# Mutations in a minibinder against a Mesorhizobium BON domain-containing protein

Target sequence: MRQDVLAELAKQKWTGKDMIDVTVNAGAVQLSGAIFDERERQAAIVAAENVAGVKAVRDNLFCAGPLSVVLVS

Starting minibinder: MLERLRELYERVRRREISLDEMLRYLDRLEREVRSRRVLRRYVEILQTMKRLARWVKEKGKSARVRSGFFAIMDKALKNLLKRVERALAHN

Here is the predicted structure of the unmutated complex.
């Protein structure tokens, strides 16, 4: 399940590569790490919800939006 | 402060810095940047770097997230350094 969620997340372009991590416990998925635009938060939640067998998604993402200025070259 | 920013970037690039040390560098840099009018626009970037580093230290303990964090900081500090160098060269 963790690998399937990570693979689903990898289908999208994120401002920060590998900054969203996944933990799984009994069908409950926790998204942790950083996003760099608030729109990325909902995109990550929806992607995880679309994976087969996911019962719940817990959002533990931190938005570091101001960093996008120095991350988009 | 330019030498301090360069030192931080080099240590981050080499992965030769703890998160505690990085936070101390960022705190000092934030104060130095805030005190200079031409650099004040970068204060929020440094504040956000501190918030992200603190989050990683306290909650983002997986190797994948830590590796991603250092890659992010490498790129962000490299580009910030270029911007600060340009700002100081013209003032």
């Amino acid at each position: 399940m963790r690998q399937d969620v990570l693979a689903e997340l990898a289908k999208q372009k994120w401002t920060g590569k590998d900054m969203i991590d996944v933990t799984v416990n009994a069908g409950a998925v926790q998204l942790s790490g950083a996003i760099f635009d608030e729109r990325e938060r909902q995109a990550a939640i929806v992607a995880a919800e679309n994976v087969a067998g996911v019962k719940a998604v817990r959002d533990n993402l931190f938005c570091a939006g101001p960093l996008s200025v120095v991350l988009v070259s | 402060m330019l030498e301090r920013l360069r030192e931080l970037y080099e240590r981050v690039r080499r992965r030769e810095i703890s998160l505690d040390e990085m936070l101390r560098y960022l705190d000092r840099l934030e104060r130095e940047v805030r005190s200079r009018r031409v650099l004040r626009r970068y204060v929020e970037i440094l504040q956000t770097m501190k918030r992200l580093a603190r989050w990683v230290k306290e909650k983002g303990k997986s190797a994948r997230v830590r590796s991603g964090f250092f890659a992010i900081m490498d790129k962000a500090l490299k580009n910030l350094l270029k911007r600060v160098e340009r700002a100081l060269a013209h003032n």

The target is a BON domain-containing protein from an unclassified Mesorhizobium, and the sequence may be one domain of it. The 91-residue binder meets it through helices 3 and 4 and the loop between them. The site includes exposed hydrophobic side chains (target M19, F36, F62 and the helical P66, L67, V69, V70 and L71), acidic D18 and D21, and accessible backbone.

All structures and binding effects here come from computation, not experiment. Each variant is compared with the parent sequence, the best design up to that point. All mutations are in the binder.

## L52A/N79Y/R83E

Predicted affinity is much lower for this variant. In helix 3, L52 packs against target F36 and F62, whereas alanine reaches only F62. In helix 4, N79 and R83 hydrogen-bond to the backbone of target V70 and V69, respectively. Tyrosine retains only packing, and glutamate makes no stable contact. Any of these losses could contribute, and the starting design remains the parent sequence.

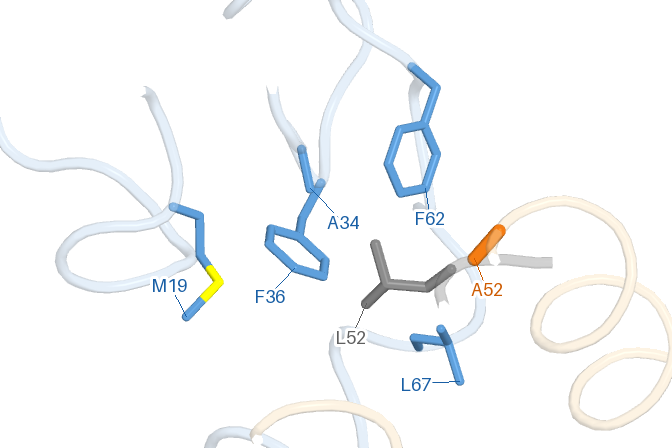
L52A beside target M19, A34, F36, F62 and L67, with the old side chain gray, the new one orange and target residues blue, as in every close-up. Here and below, any dashes link polar atoms that lie close in one sampled model; the text goes by what most predictions agree on, which may be fewer bonds.

## W55Y/S62T/I72V

This combination has higher predicted affinity. Like tryptophan, Y55 packs on target G33 and F62, but it also hydrogen-bonds to the backbone of G33 and N60. In the loop, T62 keeps serine's hydrogen bond to target D21 and adds packing. The smaller V72 retains target F36 and L71. The new hydrogen bonds are a plausible source of the gain, although no mutation is isolated. All three are carried forward.

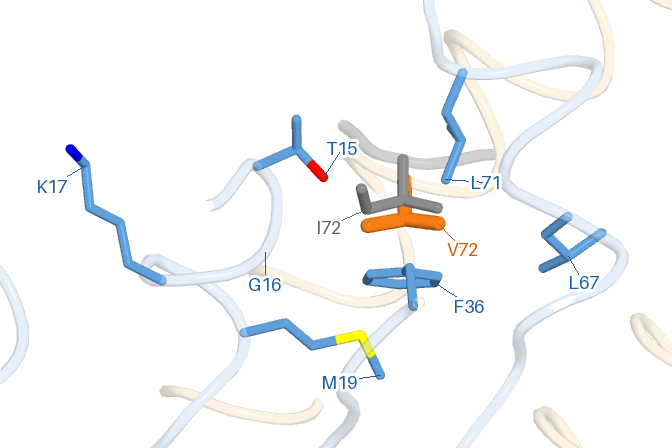
I72V among target residues including G16, M19, F36 and L71.

## Y55N

Asparagine at position 55 lowers predicted affinity. It still touches target F62 but loses the packing on G33 and the hydrogen bonds to G33 and N60. A short polar side chain apparently cannot replace a ring that both covers this surface and carries a hydroxyl to the backbone. Y55 stays.

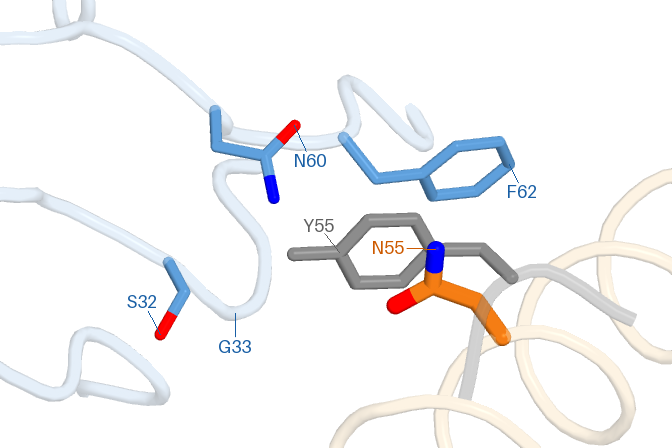
Y55N with target S32, G33, N60 and F62.

## L52F/G68P/L80V

Predicted affinity falls, and the parent sequence is retained. F52 adds target A34, A64 and L67 to leucine's contacts with M19 and F62. P68 and V80 pack on target M19 and V70, which their predecessors only graze. However, binder F69 loses target M19 and binder A76 loses V70. The new packing may displace existing contacts, and proline may strain helix 4.

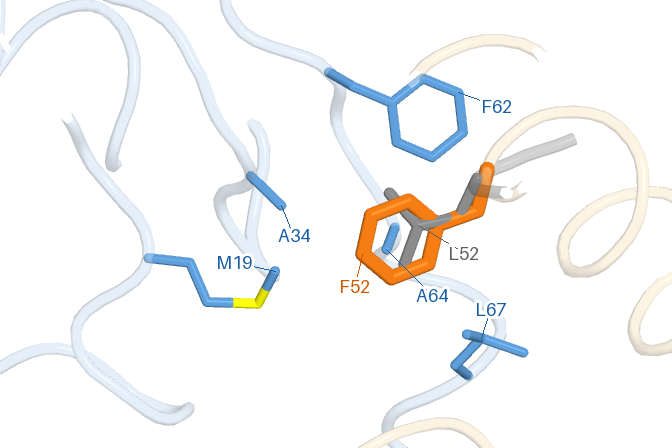
L52F with target M19, A34, F62, A64 and L67.

## V65I/N79G/R83H

The variant has lower predicted affinity and is not kept. I65 preserves valine's packing on target S32 and G33 and adds D21. G79 and H83 lose the hydrogen bonds to the target backbone at V70 and V69, and binder K75 loses its bond to target L71. Loosening this end of helix 4 probably outweighs the added packing.

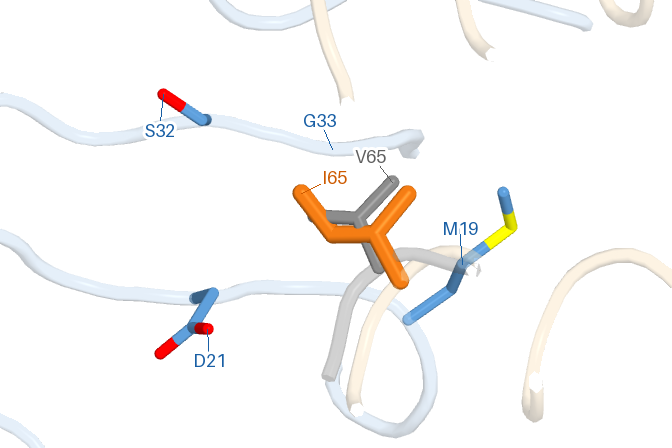
V65I with target M19, D21, S32 and G33.

## K59Q

Predicted affinity is higher with glutamine at position 59 of helix 3. K59 forms a backbone hydrogen bond with target N60, whereas Q59 has only marginal contact with it. The mutation removes a positive charge, but the contacts do not explain the gain. Q59 joins the parent sequence.

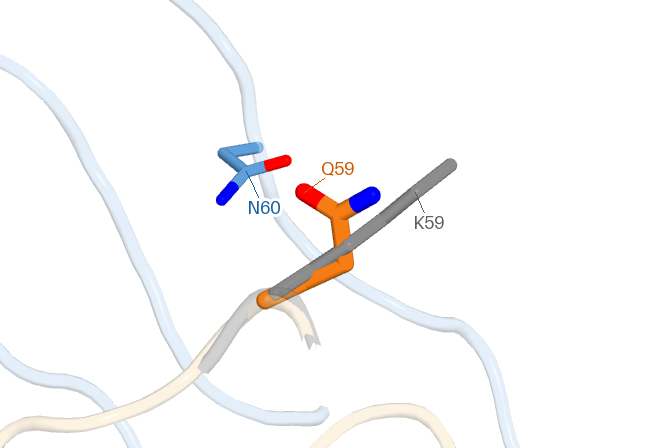
K59Q next to target N60.

## E44A/L52E/A71L

Predicted affinity drops sharply, and the variant cannot be placed on the target with confidence. In the parent sequence, which is retained, E44, L52 and A71 pack on target P66, F62 and K17, respectively. A carboxylate at position 52 would be costly to bury in hydrophobic surroundings, but this is an inference, and the other mutations may contribute.

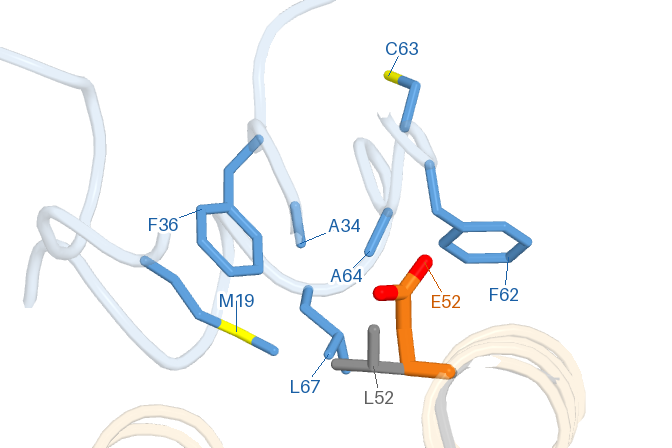
L52E overlaid on the parent sequence's pose, near target residues including M19, F36, F62 and L67.

## R51E

Reversing the charge at position 51 leaves predicted affinity essentially unchanged. Glutamate packs on target F62 as arginine does, and binder R64 gains a salt bridge with target D18. The contact with F62 probably uses the aliphatic part of the side chain and depends little on its charged tip. R51 stays.

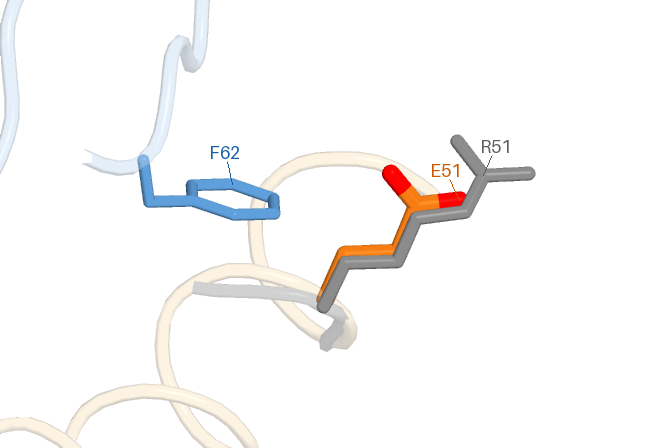
R51E beside target F62.

## Y55W/F69L/N79F

Together these mutations give much lower predicted affinity. W55 still packs on target G33 and F62 but lacks tyrosine's backbone hydrogen bonds. L69 scarcely reaches target M19, on which phenylalanine packs. F79 touches target V70 but has no polar group for its backbone, and binder K75 loses its hydrogen bond to target L71. The losses span both helices and cannot be separated. None of the mutations is kept.

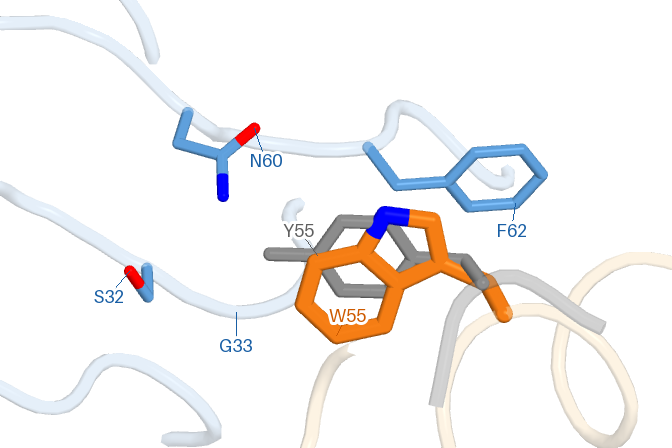
Y55W with target S32, G33, N60 and F62.

## R51Q

Predicted affinity is about the same with glutamine, which preserves the packing on target F62. Together with R51E, this suggests that a flexible side chain serves here whether positive, negative or neutral. The parent sequence keeps R51.

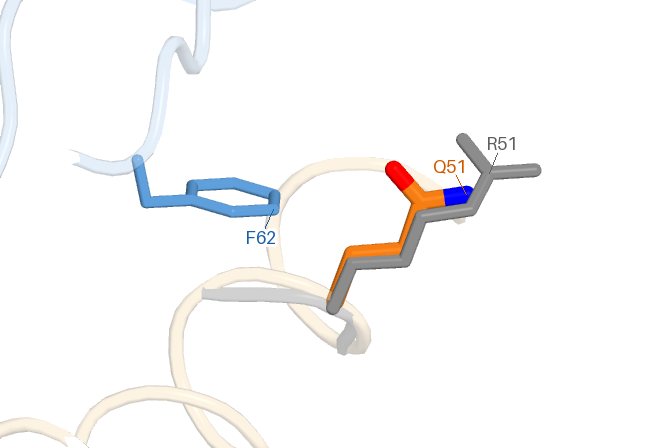
R51Q beside target F62.

## R51Y

Tyrosine at this position gives lower predicted affinity and is not adopted. It too packs on target F62, and the salt bridge from binder R64 to target D18 appears, so the contacts show no clear cause. A rigid ring may fit less well than a flexible chain.

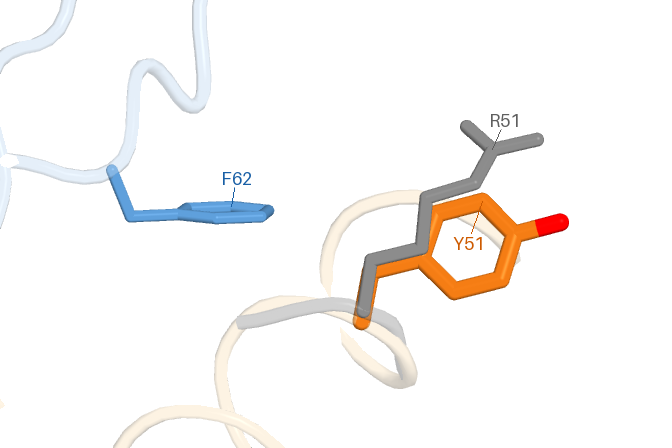
R51Y beside target F62.

## L52W

Predicted affinity is far lower with tryptophan. L52 packs only on target F62 in the current parent sequence, while W52 also reaches M19, A34, F36, A64 and L67. Meanwhile, binder F69, V72 and A76 lose target M19, K17 and V70, respectively. The bulky indole appears to gain its contacts at the expense of helix 4. L52 is retained.

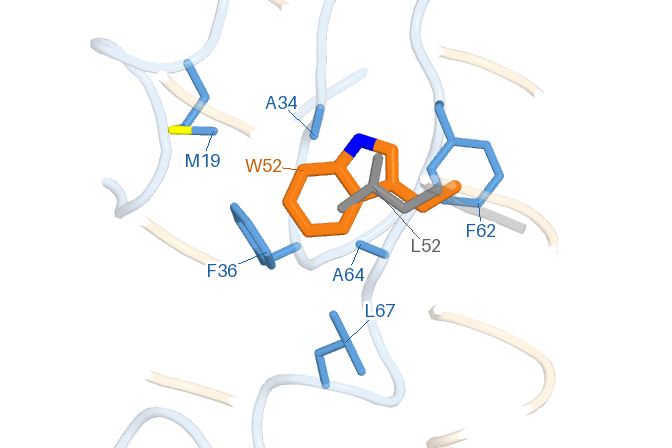
L52W among target M19, A34, F36, F62, A64 and L67.

## R51K/V65A/V72I

This variant shows a large fall in predicted affinity and is discarded. K51 keeps the contact with target F62. A65 loses valine's packing on target S32 and G33. I72 keeps target F36 and L71 but exchanges K17 and M19 for G16. Because position 51 tolerates other flexible residues, the two helix 4 mutations are the likelier causes.

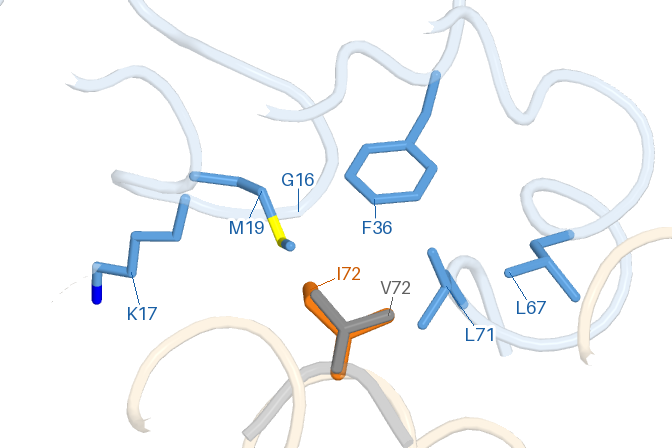
V72I with target G16, K17, M19, F36, L67 and L71.

## L52F

On its own, phenylalanine at position 52 lowers predicted affinity, though less than tryptophan does. It extends leucine's packing from target F62 to A34, A64 and L67, while binder F69 and V72 again lose target M19 and K17. This supports the inference that extra bulk here disturbs the seating of helix 4. Leucine stays.

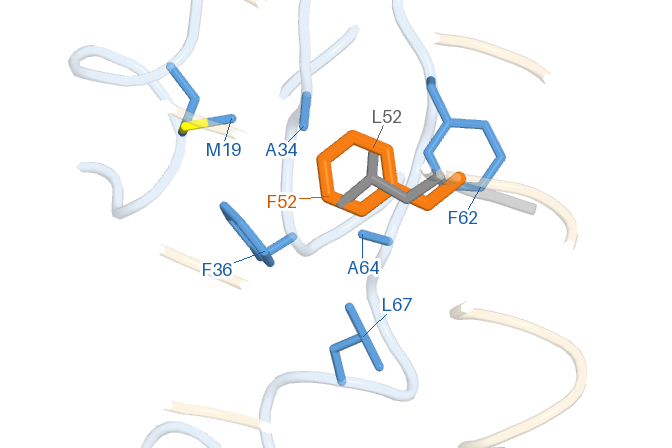
L52F among target M19, A34, F36, F62, A64 and L67.

## L80M

Predicted affinity is lower, so L80 is kept. Both leucine and methionine only skim target V70, and binder R64 gains the salt bridge to target D18. These contacts do not account for the loss, which might instead involve packing within the binder.

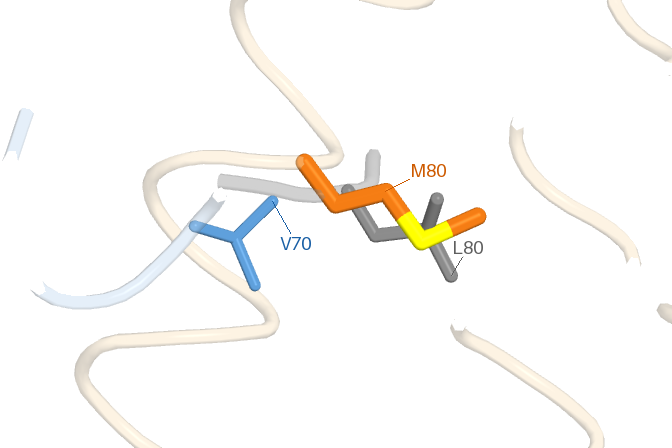
L80M near target V70.

## E44K/R64A/L80G

The three mutations markedly lower predicted affinity and are dropped. K44 packs on target P66 as glutamate does. A64 in the binder still touches target D21 but loses arginine's packing on L6 and its hydrogen bond to the I20 backbone. That is the clearest interface loss, although G80, which hardly touches the target, could also destabilize helix 4.

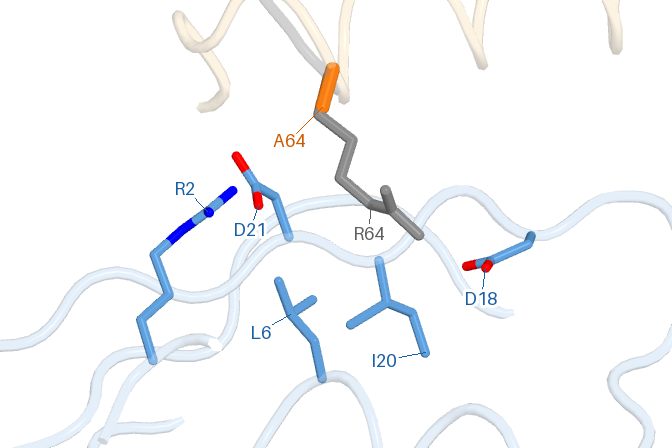
R64A with target R2, L6, D18, I20 and D21.

## R51Y/L52M/R83G

Predicted affinity is much lower, and the parent sequence stands. Y51, already unfavorable alone, keeps target F62. M52 adds target M19 and L67, while binder V72 loses target K17, as it does with F52 or W52 alone. G83 gives up the hydrogen bond to the target V69 backbone. Several penalties probably combine.

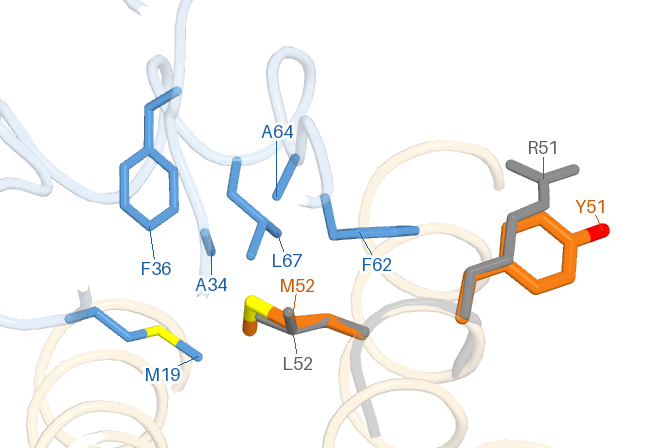
L52M and R51Y with target M19, A34, F36, F62, A64 and L67.

## Y55I/R64E/R83K

A large decrease in predicted affinity follows, and the variant is not kept. I55 retains target F62 but loses the hydrogen bonds to G33 and N60. E64 loses arginine's contacts with target L6, I20 and D21 and places a negative charge near D18. K83 packs on target V70 without bonding to V69. Lost backbone hydrogen bonds and charge repulsion may both contribute.

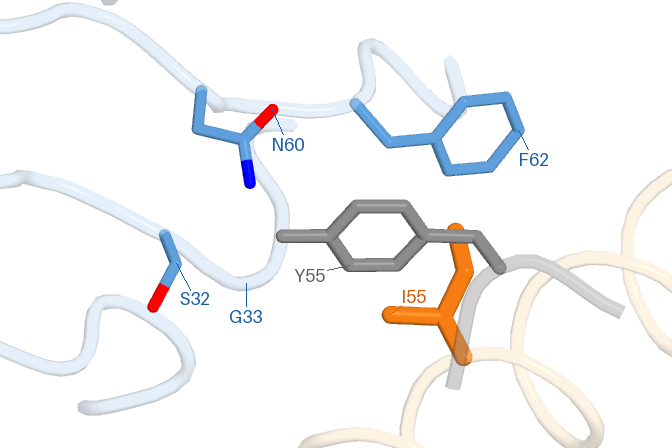
Y55I with target S32, G33, N60 and F62.

## Final design

The best design carries W55Y/K59Q/S62T/I72V. Its predicted affinity is much higher than that of the starting design, and its interface is modelled with confidence.

Final sequence: MLERLRELYERVRRREISLDEMLRYLDRLEREVRSRRVLRRYVEILQTMKRLARYVKEQGKTARVRSGFFAVMDKALKNLLKRVERALAHN

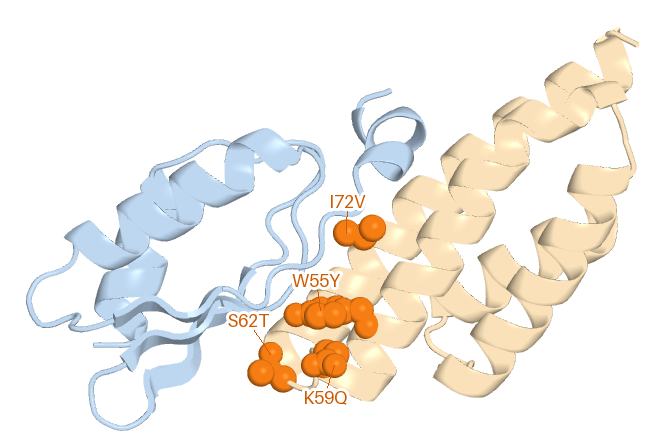
The final complex, with the target pale blue, the binder pale orange and side chains that differ from the start as orange spheres.

## What the predictions favor

The predictions favor a fitted hydrophobic center bordered by hydrogen bonds to the target backbone. On binder helix 3, I45, T48 and M49 cover target A64, P66, L67, V69 and V70. Position 52 does best with leucine against target F62, and position 55 with tyrosine, which combines packing with bonds to target G33 and N60. Position 51 accepts arginine, glutamate or glutamine. Glutamine is preferred to lysine at 59, for unclear reasons.

In the loop and helix 4, binder T62 bonds to target D21, and binder R64 to the I20 backbone. Binder V65, F69 and V72 provide nonpolar packing on target S32, G33, M19, F36 and L71. Binder K75, N79 and R83 supply hydrogen-bond donors for the backbone of target L71, V70 and V69. Support for these residues comes from the modelled contacts and combined mutations, so their individual contributions are uncertain.

Single mutations argue against aromatic residues at binder position 52, tyrosine at 51, asparagine at 55 and methionine at 80. Combined mutations also caution against alanine or glutamate at 52 or 64, smaller side chains at 65 and 69, and losing the backbone bonds at 79 and 83. On this surface, extra contacts do not raise predicted affinity when they come at the cost of neighboring ones.